# Mutations in a minibinder against a Rotaria protein

The target is the alcohol dehydrogenase-like N-terminal domain-containing protein from Rotaria.

Target sequence: MASSEANERPRLISAMELVGAGGYDKLQIKKIPYREPNSDEVVIRVKFAGLNFADLMRRQGLYSPAPKFPYVPGFEASGVVEAIGSNVSQLAVGDRVIAFAGDGMWADLVTLSNDRCVKMPDNMSFEDGAALLVN

Starting binder sequence: SARLRATIRGRPLEEDFEADDLRAAKLLVRGILALAFVEIVEDLGLTELREHVVVDLEFDGRVRRLLYPARAVRSPDGSNITVRVGQPEPADSQ

Predicted starting complex, target first:
């Protein structure tokens, strides 16, 4: 039964920000209001998210100029499509997908262009989905 | 505030951190585990580390035992490590 409280409290998404170079103490959670996807976008409920060590080292200032903090790390995720924009025809709600971006995947939900998502084979687990990117 | 405790490949991990709710705490634990996996892969010179990590998460005066699937893989050319951490499940024994 739907609760009347759903109308009072906007859905909040938790995302992990990296707020500086360093160790564990530079990881913080930010609450972000959910937004509906634009016409070409999808919303993914994240089951697994991936970090790239070179990106983490770069952000610690070891290989290149430090990135602009704060930001949400994570270049990939596997998960389930939760919502689609009106122009999305290749994906449907409930589809199991792998999603790619330069960052932003370390969150409960991510919204991104549908062309950054590929549908997972039926026999692939969410855990194994990221193995395709190691190739 | 919150605290996690875990052991990964025989190495203890204990961290205090701030989180507004349990969902936030669980998500932050995923990030801490990712960093810990990178450190272990680097320290031991591994090409892969896969473990479903049992985490005791203390939040709001309660301790919850959670199971986090995690995997780190070194790229074929050795230049990079990618770490993936999934949503936790309760580590129910009964």
């Amino acid at each position: 039964m739907a609760s009347s409280e759903a109308n009072e409290r906007p859905r909040l998404i938790s995302a992990m920000e990296l707020v500086g170079a360093g160790g564990y103490d530079k990881l913080q959670i930010k609450k972000i209001p959910y937004r509906e996807p634009n016409s070409d976008e999808v919303v993914i409920r994240v089951k697994f998210a991936g970090l790239n060590f070179a990106d983490l080292m770069r952000r610690q200032g070891l290989y290149s100029p430090a990135p602009k903090f704060p930001y949400v790390p994570g270049f990939e995720a596997s998960g389930v499509v939760e919502a689609i924009g009106s122009n999305v025809s290749q994906l449907a709600v409930g589809d199991r997908v792998i999603a790619f971006a330069g960052d932003g995947m370390w969150a409960d939900l991510v919204t991104l262009s549908n062309d950054r998502c590929v549908k997972m084979p039926d026999n692939m687990s969410f855990e194994d989905g990221a193995a395709l990117l190691v190739n | 505030s919150a605290r996690l405790r875990a052991t990964i490949r025989g190495r203890p991990l204990e961290e205090d951190f701030e989180a507004d709710d349990l969902r936030a705490a669980k998500l932050l634990v995923r990030g801490i585990l990712a960093l810990a996996f990178v450190e272990i892969v680097e320290d031991l010179g591994l090409t892969e580390l896969r473990e479903h990590v049992v985490v005791d998460l203390e939040f709001d005066g309660r301790v919850r035992r959670l199971l986090y699937p995690a995997r780190a893989v070194r790229s074929p050319d050795g230049s990079n490590i990618t770490v993936r951490v999934g949503q936790p499940e309760p580590a129910d024994s009964q």

All structures and outcomes described here are computed predictions rather than measurements, and real binding may differ.

## I32M/Q87R

The first variant, I32M/Q87R, scores below the starting design, which remains the running best. In the binder's helix, methionine 32 rests against target Y24 as isoleucine did. Arginine at loop position 87 keeps the backbone hydrogen bond to target K47 and adds a salt bridge to target D108, but also approaches the positively charged target R45. Repulsion may offset the new bridge, although the two mutations' effects cannot be separated.

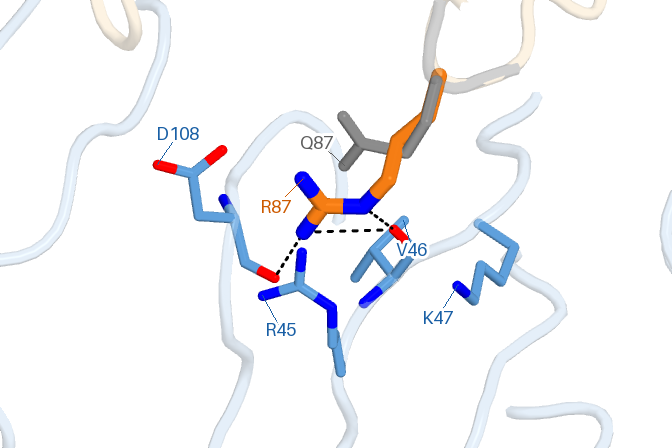
Q87R, with the old side chain in gray, the new one in orange, and target R45, V46, K47 and D108 in blue. Each close-up shows one of several predicted models, with close polar atoms joined by dashes; only those that persist from model to model count as bonds in the text.

## I32W

I32W is predicted to destabilize the complex. Isoleucine sat against target Y24, whereas tryptophan only grazes target Y24 and L27, and binder L13 and E15 lose their contacts with the tyrosine. The indole is probably too bulky for the cluster around this ring.

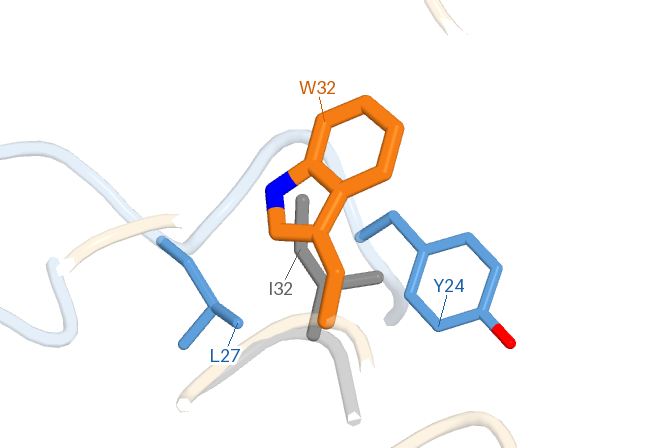
I32W beside target Y24 and L27.

## L13P/E15V

Computed binding goes down with L13P/E15V. Both positions lie in the binder's second strand and originally touch target Y24; valine 15 still does, but proline 13 has no lasting contact. Proline lacks a backbone amide hydrogen and may distort the strand, though the valine could share responsibility.

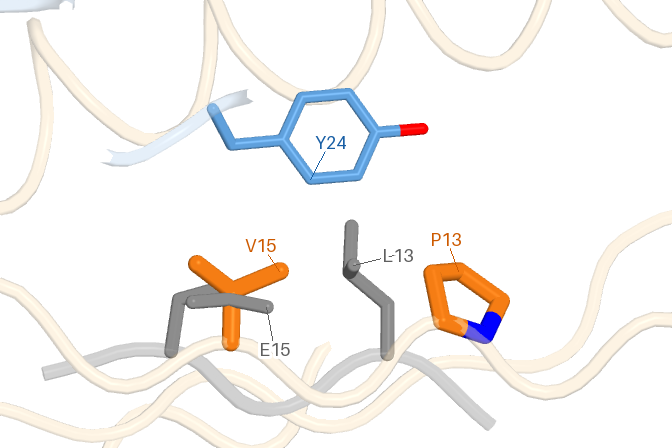
L13P and E15V with target Y24.

## P69Q

P69Q leaves predicted affinity about the same. Glutamine in the binder's fourth strand lies against target F48 just as proline did, suggesting that this contact does not need the proline ring. The starting design stays in place.

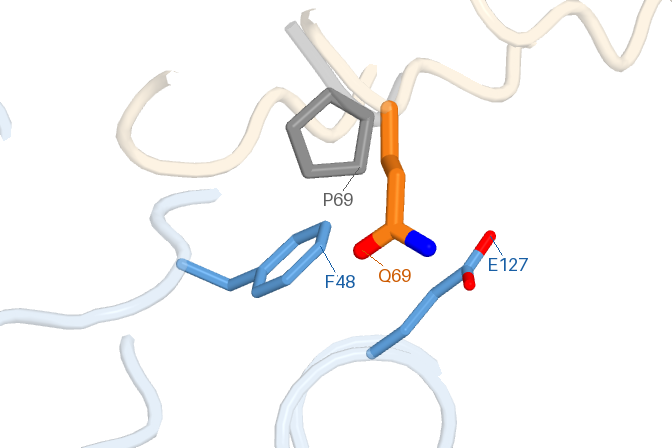
P69Q with target F48 and E127.

## L28D/R71I

Predicted affinity is far lower for L28D/R71I. Leucine 28 of the helix covers target M16, L27 and I29, of which aspartate reaches only I29. In the fourth strand, isoleucine 71 trades arginine's marginal contact with target A131 for one with target E127. Placing a charge on a hydrophobic patch seems the likelier cause, but neither mutation is tested alone.

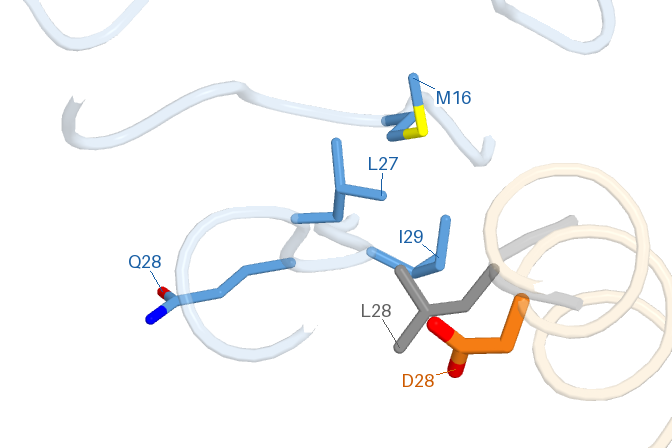
L28D facing target M16, L27, Q28 and I29.

## G86A

G86A scores far below the running best. Glycine in the binder's fifth strand only brushes target K47 and F48, while alanine presses against F48. That added contact does not explain the loss. Possibly the strand needs glycine's small size or backbone freedom to pair with the target on either side.

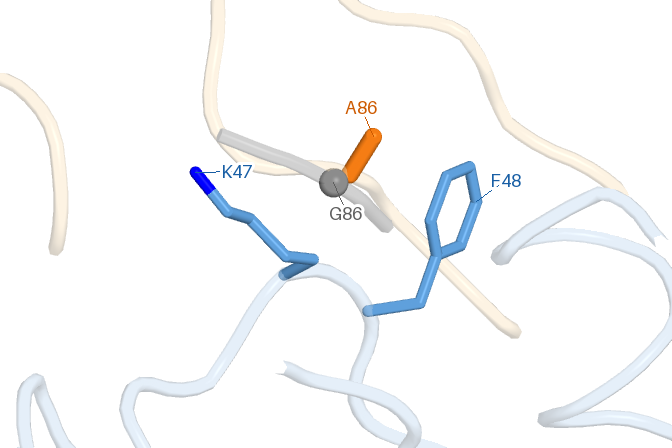
G86A next to target K47 and F48.

## V38N/I81V

V38N/I81V is predicted to stabilize the complex and becomes the running best. Asparagine 38 in the helix retains valine's contact with target F53, and valine 81 in the fifth strand preserves the backbone hydrogen bond to the same residue. Binder V83 now also meets F53. The shorter side chain at 81 may let the binder settle more closely around the ring, but the gain can be assigned only to the pair.

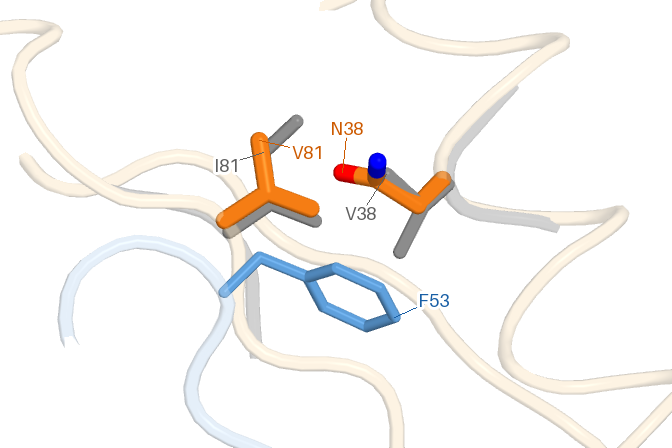
V38N and I81V around target F53.

## E42R

Adding E42R makes no appreciable difference to computed binding, and it is not retained. Glutamate at this helix position has no persistent target contact, and arginine only skims target F53 and M57. The site appears too peripheral for a charge reversal to matter.

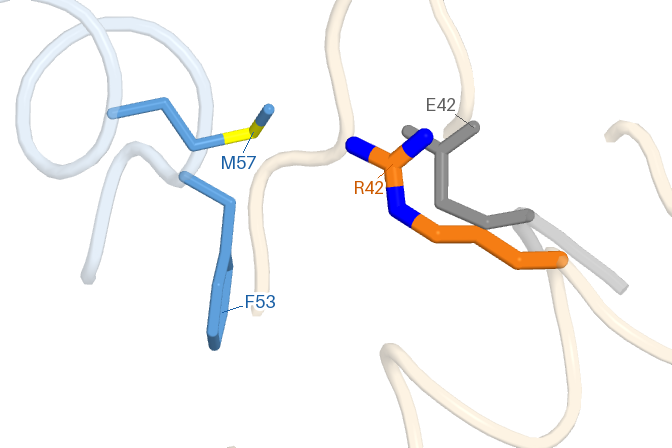
E42R near target F53 and M57.

## I32V

The I32V variant scores about level with the running best and is set aside. Valine maintains the helix's contact with target Y24 despite having one carbon fewer. Together with the tryptophan result, this suggests that a compact aliphatic group is sufficient here.

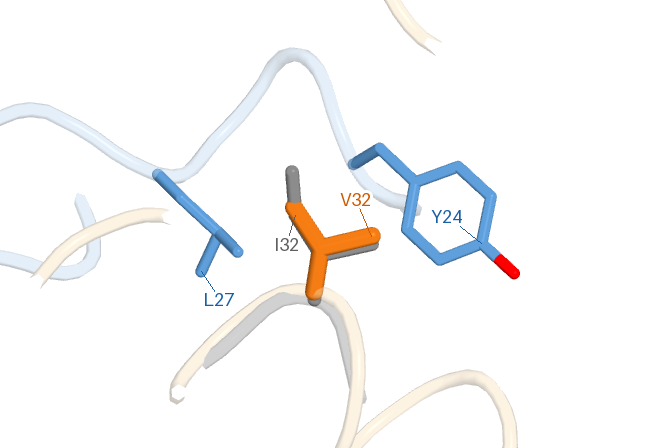
I32V with target Y24 and L27.

## L13Q

Predicted affinity is essentially unchanged by L13Q, which is not kept. Leucine in the second strand leans on target Y24, whereas glutamine hardly reaches it. This contact therefore seems to contribute little, and its loss alone is unlikely to account for L13P/E15V.

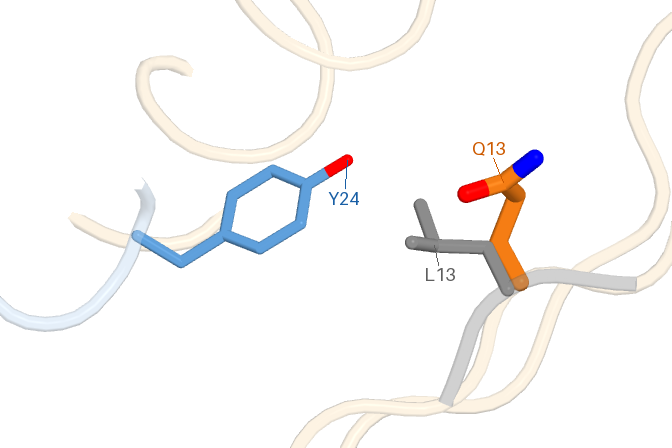
L13Q beside target Y24.

## A24L/L35M

Computed binding goes down sharply with A24L/L35M. In the running best, helix residue A24 sits against target I29, and binder L35 lies among target Y24, L27 and F53. The mutated binder cannot be placed reliably on the target, so there are no new contacts to interpret. Crowding by either longer side chain is one possibility.

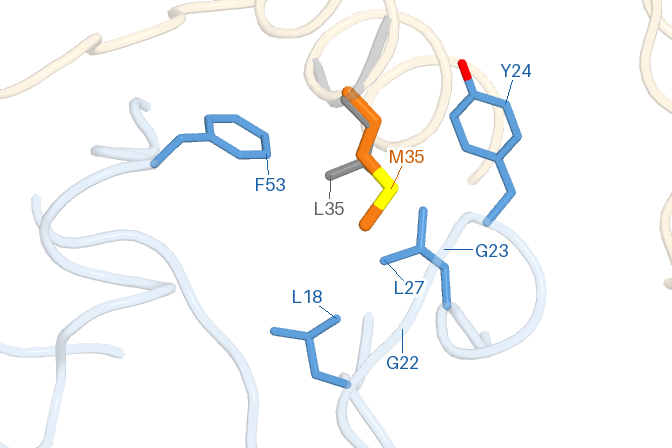
L35M with target residues including Y24, L27 and F53.

## L28Q/L35V

L28Q/L35V is predicted to destabilize the complex strongly. Glutamine 28 keeps target I29 and hydrogen-bonds to the backbone of target L27, but gives up leucine's packing against target M16, L27 and Q28. Valine 35 holds target Y24 while losing target L27 and F53. Both mutations thin the helix's hydrophobic face, and the new hydrogen bond apparently cannot compensate.

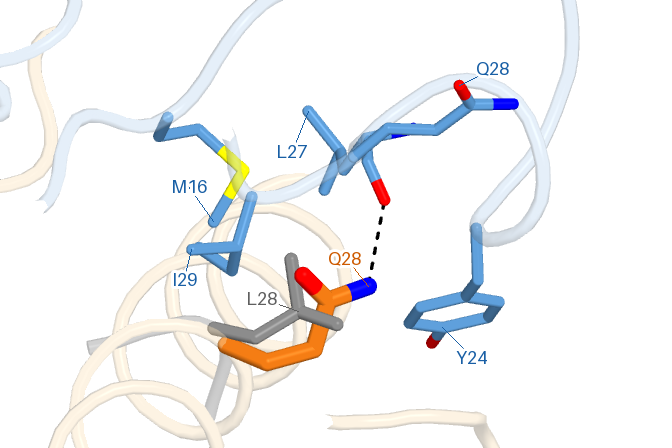
L28Q with target M16, Y24, L27, Q28 and I29.

## A36H

With A36H, computed binding holds steady and the running best is unchanged. Alanine at this helix position scarcely meets target Y24, while histidine forms a hydrogen bond to it. Such a bond may bring little net benefit because both partners could otherwise bond to water.

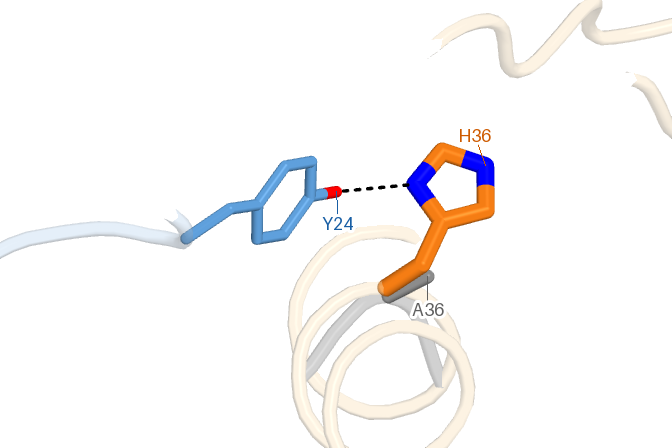
A36H next to target Y24.

## L27Q

Predicted affinity is much lower with L27Q. The binder's leucine 27 extends from the helix across target S14, A15, I29 and W106, and glutamine retains only I29. Further away, binder N80 loses its contacts with target A54, while binder R71 gains a salt bridge to target D128. As a single mutation, this variant argues that the site needs a nonpolar side chain, presumably because burying an unpaired amide is costly.

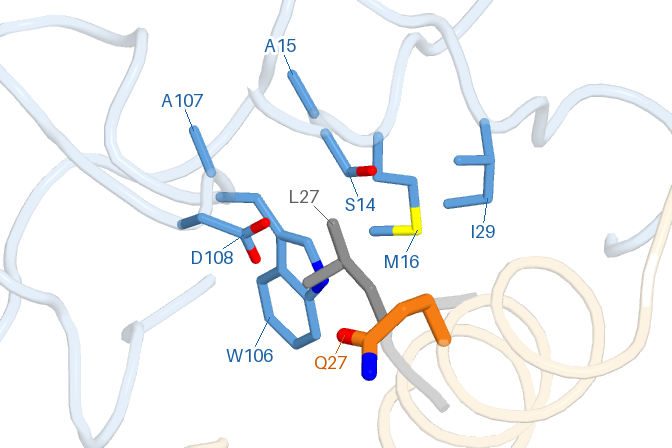
Binder mutation L27Q amid target residues including S14, A15, I29 and W106.

## L13F/L35K

L13F/L35K scores far below the running best. Both leucines touched target Y24, with binder L35 also reaching target L27 and F53, but the variant yields no dependable bound arrangement. A lysine charge in that hydrophobic site is a plausible cause, although the larger phenylalanine at 13 cannot be excluded.

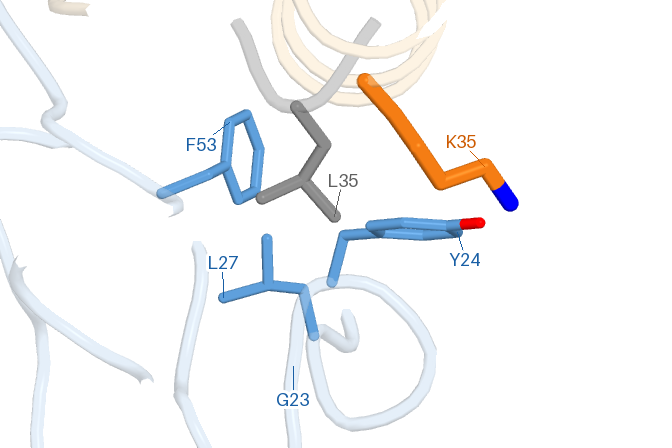
L35K with target G23, Y24, L27 and F53.

## R84T

R84T has little effect on predicted affinity and is not carried forward. Arginine in the fifth strand makes a salt bridge to target E76 and a hydrogen bond to the backbone of target A130. Threonine forfeits both but fits against target A49, G50, A130 and A131. Elsewhere, binder R71 gains a salt bridge to target D128, and binder H52 loses its hydrogen bond to target E127. The arginine's polar contacts appear dispensable, or are offset by these rearrangements.

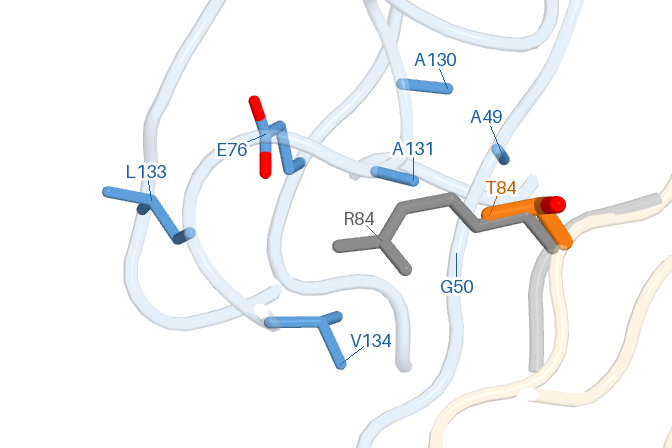
R84T among target residues including A49, G50, E76, A130 and A131.

## R30M

Computed binding goes up with R30M, which joins V38N/I81V in the running best. Both arginine and methionine at this helix position lie against target W106. Binder L27 additionally reaches target A107, while binder Q87 loses a hydrogen bond to the backbone of target V46. Methionine probably suits the site because it offers the indole a flexible nonpolar surface without bringing a charge to the hydrophobic patch.

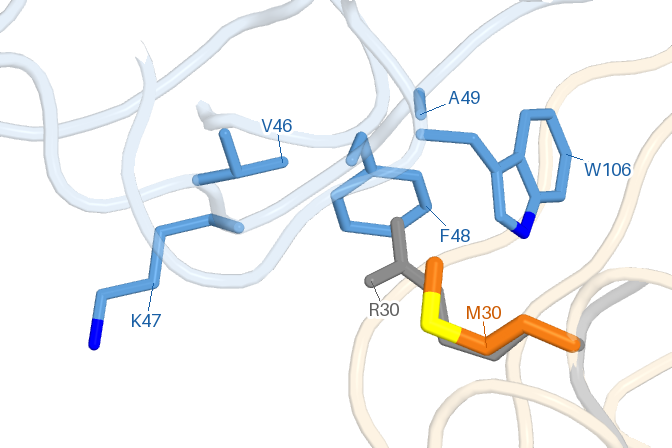
R30M with target V46, K47, F48, A49 and W106.

## A24V

On this new background, A24V is predicted to destabilize the complex severely and is discarded. Valine touches target I29 as alanine did, and binder Q87 regains its bond to target V46. However, binder L27 loses target A107, and binder L28 loses target M16. The branched side chain may wedge the helix away from the target, which would also fit the result for A24L/L35M.

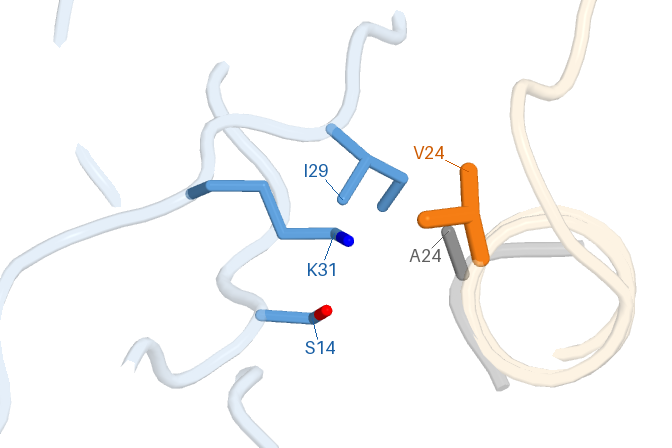
A24V beside target S14, I29 and K31.

## The final design and what the target favors

The best design overall carries R30M/V38N/I81V. It scores far above the starting design, and its interface is predicted with confidence.

Final binder sequence: SARLRATIRGRPLEEDFEADDLRAAKLLVMGILALAFNEIVEDLGLTELREHVVVDLEFDGRVRRLLYPARAVRSPDGSNVTVRVGQPEPADSQ

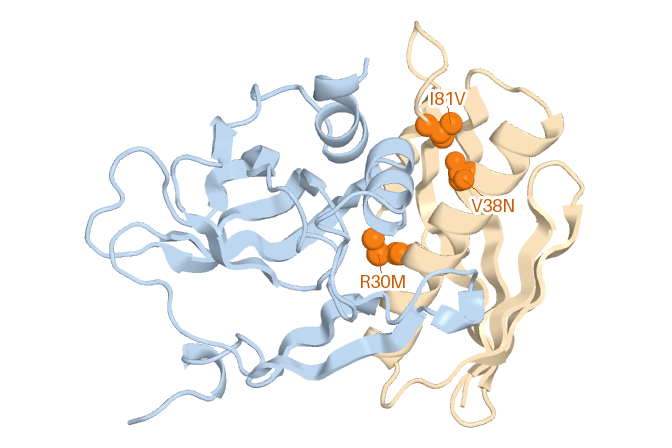
The whole final complex, with the target in pale blue, the binder in pale orange and the side chains that differ from the start as orange spheres.

The predictions favor a binder helix with a closely fitted hydrophobic face. Leucine at binder position 27 covers the patch around target I29 and W106, methionine is preferred to arginine at 30, and position 24 does best as a small alanine. Leucines at 28 and 35 extend this face over target M16, Y24, L27 and F53, although the evidence for them comes only from paired mutations. Isoleucine or valine suffices at binder position 32.

The other main element is the binder's fifth strand and the loop after it, where positions 81, 83, 85 and 87 pair with the backbone of target F53, L51, A49 and K47. Here the predictions favor glycine at 86, and valine at 81 together with asparagine at helix position 38. Binder positions 13, 36, 42, 69 and 84 each tolerate a polar replacement without gain.

The changes to avoid are polar or charged residues in place of the helix's interface leucines, added bulk at 24 or 86, tryptophan at 32, and probably proline in the second strand. An extra hydrogen bond or salt bridge is no assurance of higher predicted affinity, which appears to depend more on nonpolar side chains of the appropriate size.